# Designing a nanobody against a YafQ family toxin

The target was a type II toxin-antitoxin system YafQ family toxin from Levilactobacillus.

Target sequence: MTKIKIRQTRTFKRELKTLGKQHYPVSLIADCIQAIVTKDNAKKARIHDHALQGQWQGFREFHPARLQKHHGHYDGWIVIYQIDQSILTLTLVTTGSHDVLRIKKKSSF

Starting nanobody, numbered sequentially along the chain: QVQLVESGGGLVQAEGSLRLSCLVSGDIDGLIGVGWYRQAPGKQREFVARIYDDDSIDYADSVRGRFTISKDNSKKTLYLQMGSLQPEDTAVYYCRLRAPGNYWGQGTQVTVSS

Computed backbone of the complex, before any changes:
Amino acid sequence: MTKIKIRQTRTFKRELKTLGKQHYPVSLIADCIQAIVTKDNAKKARIHDHALQGQWQGFREFHPARLQKHHGHYDGWIVIYQIDQSILTLTLVTTGSHDVLRIKKKSSF
Amino acid sequence: QVQLVESGGGLVQAEGSLRLSCLVSGDIDGLIGVGWYRQAPGKQREFVARIYDDDSIDYADSVRGRFTISKDNSKKTLYLQMGSLQPEDTAVYYCRLRAPGNYWGQGTQVTVSS
């Protein structure tokens, strides 16, 4: 019965919709999340799932396109997420190019 | 420049109630949620409750049904209404804003006497 809850922020939902309209293979995100939550170390290594540093400390990043055999066109596409193990929740935070790490995204309280 | 200031802690008898407040100041980037954690003496800090950016709410099992988290956006204030308090709820309670930068308040002491 231990099951990780998957959440998406409002920002992530918006960005994902935009990437889908641009014909990114957005369905790969679900496969990547499955690999992360089942602790499939081979797939986690393939997508370069790793911890971030600096102001993003406590967050993680992966490259969804690397799950495919030929991924060069979308190799700059990343997903940023966070796991809160105290409540078994994985939150998909933002997605796009690495510019998402530098661009401020204002949030209302 | 984000600051979190907790208030409302104190001494209360078992079965009593207490309301904690957390005033949030500054501009928030990349908000995931706002919530409460607590740390009892000699124990690890543990999750209590959170309101997410989409207004959904999570509670720790140990407080579900007794504690209520809420917020007032116009006052930029997060609340924790604690009812049916027990000595085991004694802890420093921390407000936390989950976002890049990972902000914590200073904590407010809650002590529940038997």

Every structure and binding outcome described here was computed rather than measured.

## CDR1, CDR2 and the target's strands

With I32L and Y52D, the binder's predicted association with the target seemed to hold. In CDR1, L32 kept the isoleucine's packing against target F59 and V93 but not T91. In CDR2, D52 added a salt bridge to target R7, where the tyrosine had only packed, while binder R50 lost its bridge to target D84. Gains and losses may have cancelled. The starting design remained the template, the best design so far and the basis of the next candidate.

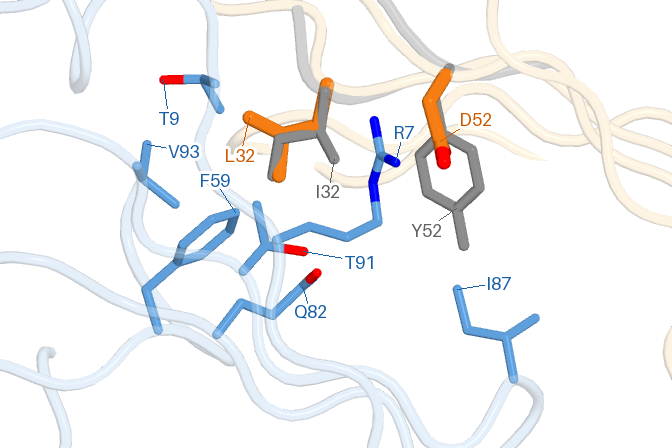
I32L and Y52D near target R7, F59, T91 and V93, with old side chains gray, new ones orange and target residues blue. Each close-up shows one of several predicted models, with close polar atoms joined by dashes; the discussion ignores those that don't recur across predictions.

Modeling suggested that, upon I32V and D54Q, the binder lost affinity. V32 still lay against target F59 and V93, exchanging T91 for W56. Binder D54 had formed a salt bridge with target R7, whereas the neutral glutamine only grazed target R10. Binder D53 and R98 lost salt bridges too, so weaker charge pairing was a plausible cause, although binder D58 picked up R7.

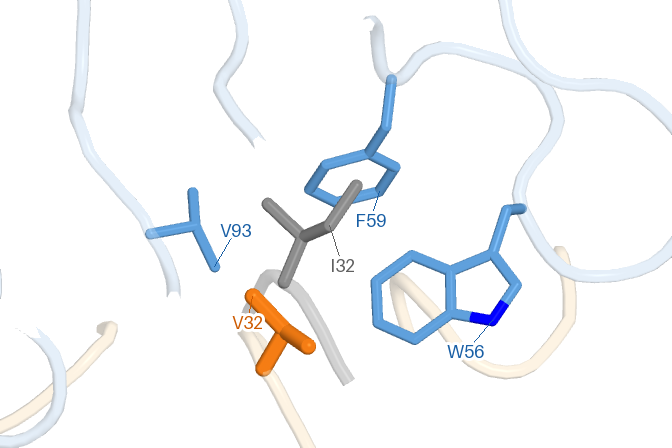
I32V beside target W56, F59 and V93, with the old binder laid onto the new pose.

For R50K and D53M, the model expected binding to fall sharply. Binder R50 had paired with target D84, while D53 had bridged to target R7, rested against T9 and hydrogen-bonded to the R10 backbone. Methionine is a poor substitute for a carboxylate in such basic surroundings, but the candidate gave no reliable pose to confirm that reading.

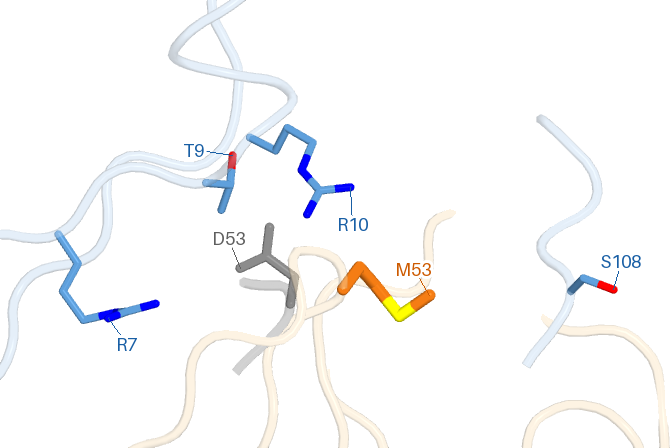
D53M with target R7, T9, R10 and S108.

The predicted verdict on D27L and Y52F was a neutral change. L27 traded the aspartate's salt bridge to target K106 for a backbone hydrogen bond and packing along K106, S108 and F109 in the target's C-terminal tail. F52 stayed against target R7 and reached I87. Binder I28 and G30, however, lost hydrogen bonds to the tail, so CDR1 seemed to have rearranged its grip without net benefit.

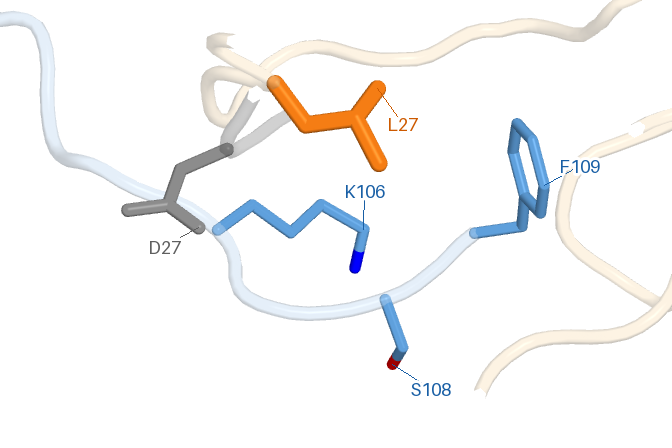
D27L with target K106, S108 and F109.

## CDR3 and the surface near target Q55 and Q82

Under G101H and N102V, predicted binding was severely impaired. Binder G101 had made a backbone hydrogen bond with target Q55, and N102 had bonded to the backbone of target Q57. Valine has no polar side chain, and histidine may have crowded the loop, but the complex was too uncertain to show either effect.

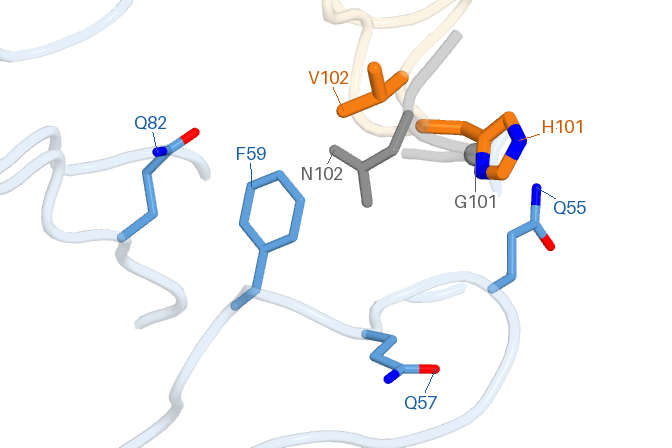
G101H and N102V with target Q55, Q57, F59 and Q82.

I32V and R98N, when placed in the template, shifted predicted binding favorably. V32 kept the isoleucine's contacts with target F59, T91 and V93. N98 retained the arginine's hydrogen bond to target Q82 while giving up its salt bridge to D84, and binder P100 settled against target F59. Since I32V had also appeared in a weaker candidate, the compact amide at 98 was the likelier contributor, though neither replacement was tested alone. Both were carried forward.

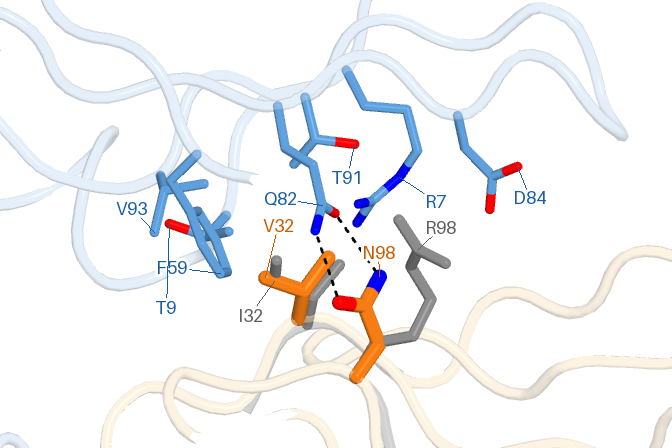
I32V and R98N with target F59, Q82, D84, T91 and V93.

## CDR2 and target R7 and R10

With I28K and D53S, the modelled association seemed to deteriorate. Binder I28 had packed against target F109, whereas the lysine made a backbone hydrogen bond to S107. S53 hydrogen-bonded to target R10 but lacked the aspartate's bridge to R7 and contact with T9, and binder D54 switched its salt bridge from target R7 to K13. The new polar contacts apparently did not repay the lost packing and charge pairing.

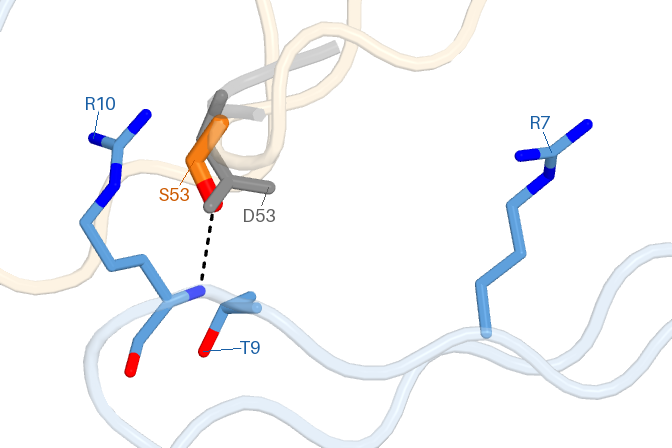
D53S with target R7, T9 and R10.

Modeling suggested that, upon Y52A and S56K, the binder gained a great deal of affinity. Alanine removed the tyrosine's contact with target R7, and K56 packed against that arginine where the serine had made no steady contact. Binder D58 took over the bridge to R7 from D53 and D54, framework F47 reached target S86, and binder R50 let go of target D84. Removing the ring may have let CDR2 resettle, but K56 and R50 both put positive charge near R7, and the contacts did not readily explain so large a gain. This candidate became the template.

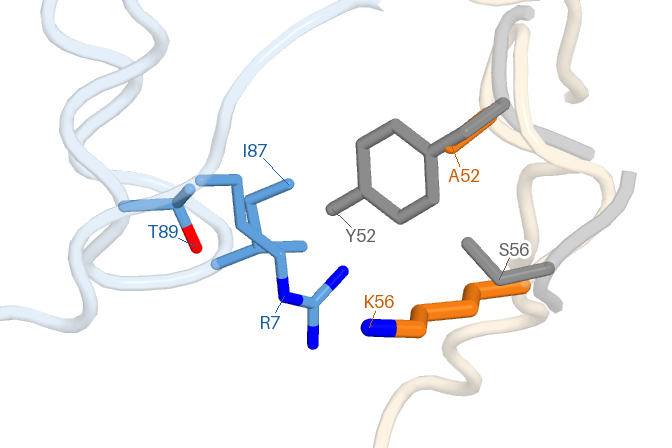
Y52A and S56K with target R7, I87 and T89.

## CDR3 and CDR1 around target W56 and the tail

For A99S and P100M, the model expected binding to hold. Binder residue 99 only brushed target F59, as either alanine or serine. M100 kept the proline's packing against target W56 and exchanged F59 for Q55, suggesting that either nonpolar side chain could cover the tryptophan. The template was unchanged.

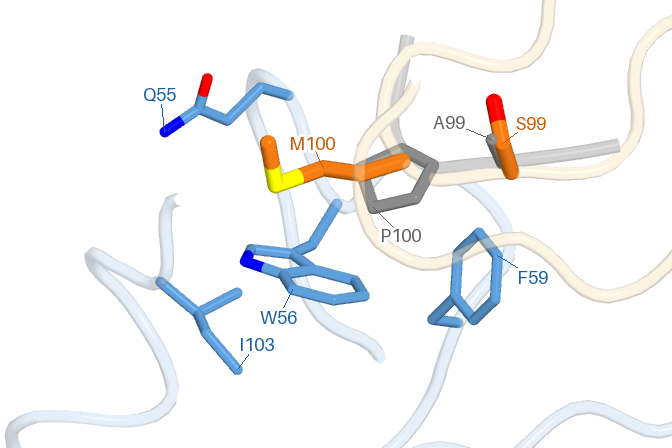
A99S and P100M with target Q55, W56, F59 and I103.

The computed verdict on L31G and N98I was a setback. Binder residue 31 touched the target only lightly before and after, although glycine could have loosened CDR1. The more visible loss was the hydrogen bond from N98 to target Q82, which an isoleucine side chain cannot make. Framework N73 also came away from target F109.

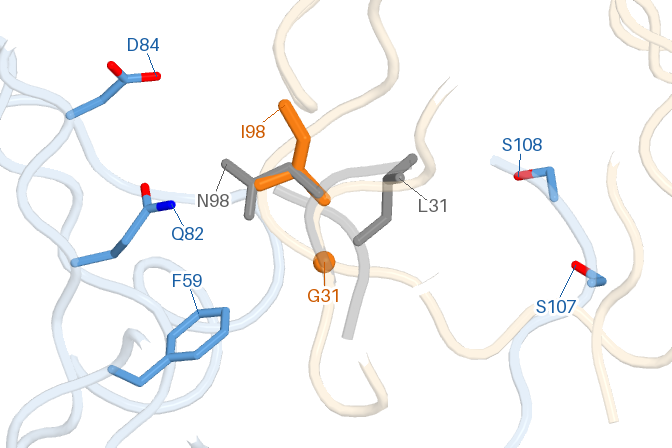
L31G and N98I with target Q82, D84, S107 and S108.

Under D29R and G30L, predicted binding was improved. Binder D29 had simply rested against target K104, while R29 hydrogen-bonded to the backbone of I103 and K104 and lay along I103, K105 and K106. Where G30 had made no steady contact, L30 packed against target T11, W56, T94 and I103, and its backbone bonded to S107. Arginine beside a lysine-rich tail looks unpromising, but backbone bonding and newly buried surface probably outweighed any repulsion. Both replacements entered the template.

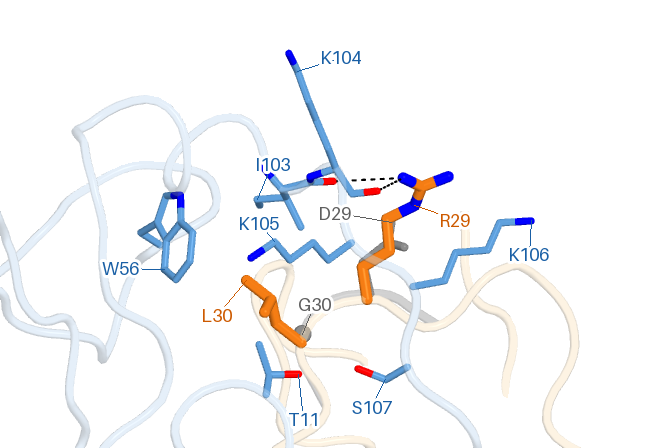
D29R and G30L with target T11, W56 and I103 through S107.

R29K and D53N, when placed in this template, shifted predicted binding unfavorably. K29 still lay along the tail but lost the hydrogen bonds to the backbone of target I103 and K104, suggesting that the guanidinium group offered more than charge. N53 reproduced the aspartate's contacts with target T9 and R10, though removing a negative charge from that basic region may also have mattered.

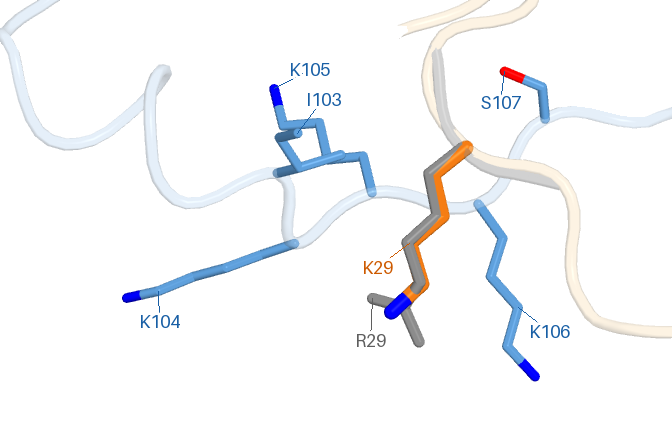
R29K with target I103 through S107.

With N98Y and G101L, the modelled association seemed to deteriorate markedly. Y98 hydrogen-bonded to target D84 in place of the asparagine's partner, Q82. L101 kept the glycine's backbone bond to target Q55 and added packing there, while binder L30 lost target T11. Extra bulk in CDR3 may have strained the fit, but these modest contact changes hardly accounted for the size of the drop.

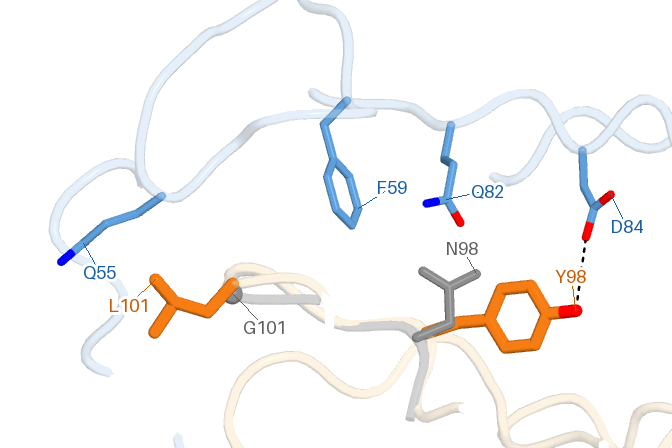
N98Y and G101L with target Q55, F59, Q82 and D84.

Modeling suggested that, upon R29F and L30I, the binder lost much of its affinity. No dependable pose emerged, so any explanation rested on the old contacts. Phenylalanine could not supply the arginine's hydrogen bonds to the tail, and the β-branched isoleucine might not have fitted as leucine did among target T11, W56, T94 and I103.

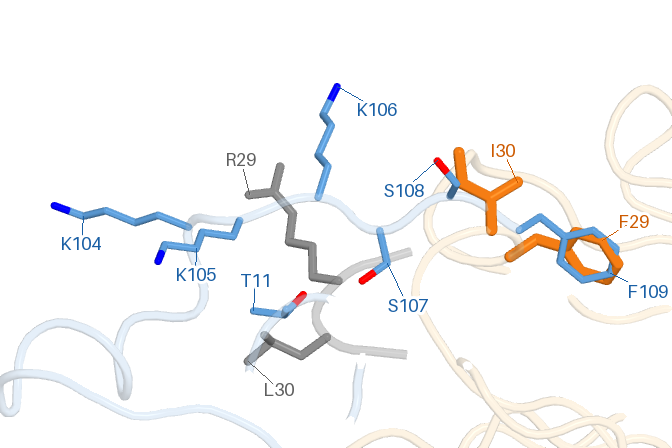
R29F and L30I near target T11 and K104 through F109, with the variant laid onto the earlier design's pose.

For L30N and V32I, the model expected binding to hold. N30 kept contact with target W56, lost the leucine's packing against T11, T94 and I103, and gained contact with K104 and hydrogen bonds to the K105 backbone. I32 occupied the same patch as the valine. Polar bonding seemed able to stand in for nonpolar packing at position 30, but neither replacement was kept.

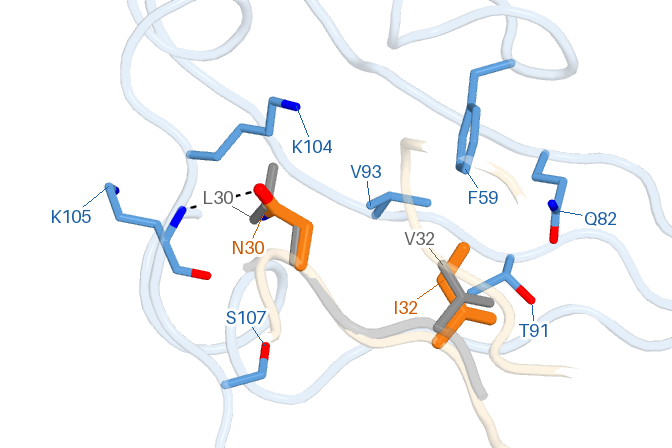
L30N and V32I with target F59, T91, V93, K104, K105 and S107.

## CDR1 and CDR2 across the tail and strands

The predicted verdict on R29Y and D55S was a large setback. The replacements removed both the arginine that bonded to the target's tail and the aspartate that formed a salt bridge with target R10. As with the earlier aromatic residue at 29, the binder could not be placed with confidence, though the lost acid could have shared the blame.

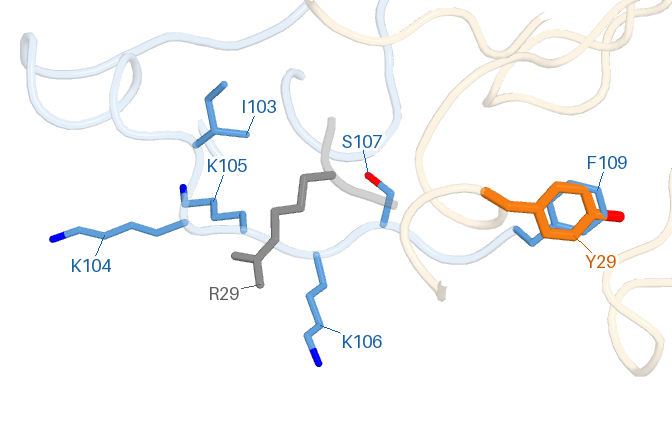
R29Y near target I103 through S107 and F109, with the variant laid onto the earlier design's pose.

Under L31I and V32F, computed binding was strongly impaired. I31 preserved the leucine's backbone bond to target S107. F32 kept target F59 and V93 but touched W56 instead of T91. Nearby, binder I28 lost its backbone bond to target S107 as R29 gained one, and binder R29 and L30 lost packing against target K106 and T11, respectively. The ring was probably too large for the site and displaced its CDR1 neighbours.

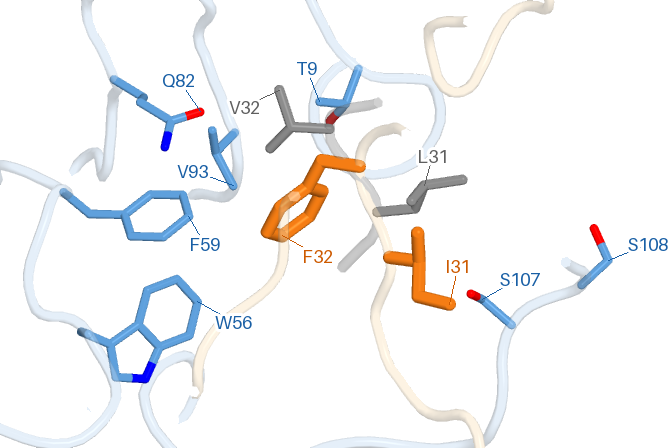
L31I and V32F with target W56, F59, V93 and S107.

V32I and D58E, when placed in the template, left predicted binding about where it was. Isoleucine again matched the valine's contacts with target F59, T91 and V93. E58 kept the aspartate's salt bridge to target K5 but lost R7 and I87, perhaps offset by a new hydrogen bond from binder Y37 to target S86. The template was retained.

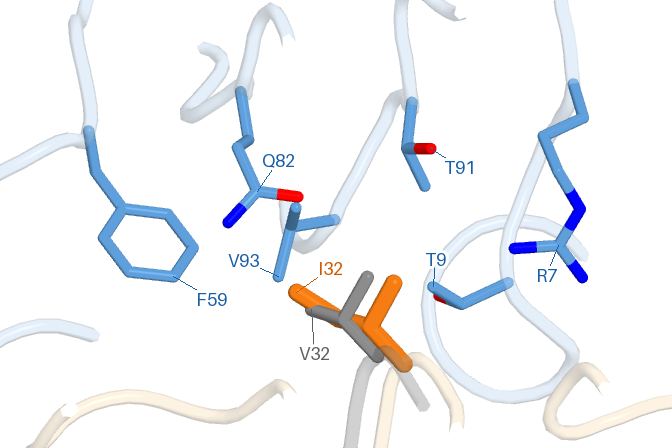
V32I with target F59, T91 and V93.

## The whole interface

The best design came from the D29R and G30L candidate and also carried I32V, Y52A, S56K and R98N. Its interface was modelled with confidence, and it was predicted to bind far better than the starting nanobody.

Final sequence: QVQLVESGGGLVQAEGSLRLSCLVSGDIRLLVGVGWYRQAPGKQREFVARIADDDKIDYADSVRGRFTISKDNSKKTLYLQMGSLQPEDTAVYYCRLNAPGNYWGQGTQVTVSS

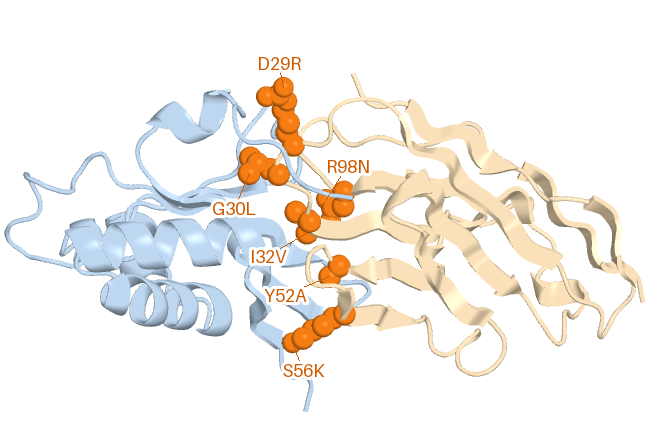
The final complex, with the target pale blue, the binder pale orange and side chains that differ from the start as orange spheres.

Because replacements came in pairs, preferences at single positions remain inferences. The predictions favored a CDR1 that held both the target's tail and the adjoining nonpolar surface. That meant arginine at 29 to bond to the tail's backbone, leucine at 30 for packing (or asparagine for hydrogen bonding), and an aliphatic residue such as valine or isoleucine at 32. Binder V24, I28, V34, K71 and N73 packed around target F109.

In CDR2, the predictions favored alanine at 52 together with lysine at 56, and acids at 53, 55 and 58 facing the basic stretch from target K5 to R10. In CDR3, they favored a compact hydrogen-bonding residue at 98 for target Q82, proline or methionine at 100 against target W56, and the original G101 and N102 along the target's backbone.

They disfavored candidates with aromatics at binder positions 29, 32 or 98, bulk at 101, lysine at 28 or 29, or a neutral residue at 53. Charge alone was a poor guide, since the best design gave up its salt bridges to target D84 and tolerated like charges near target R7.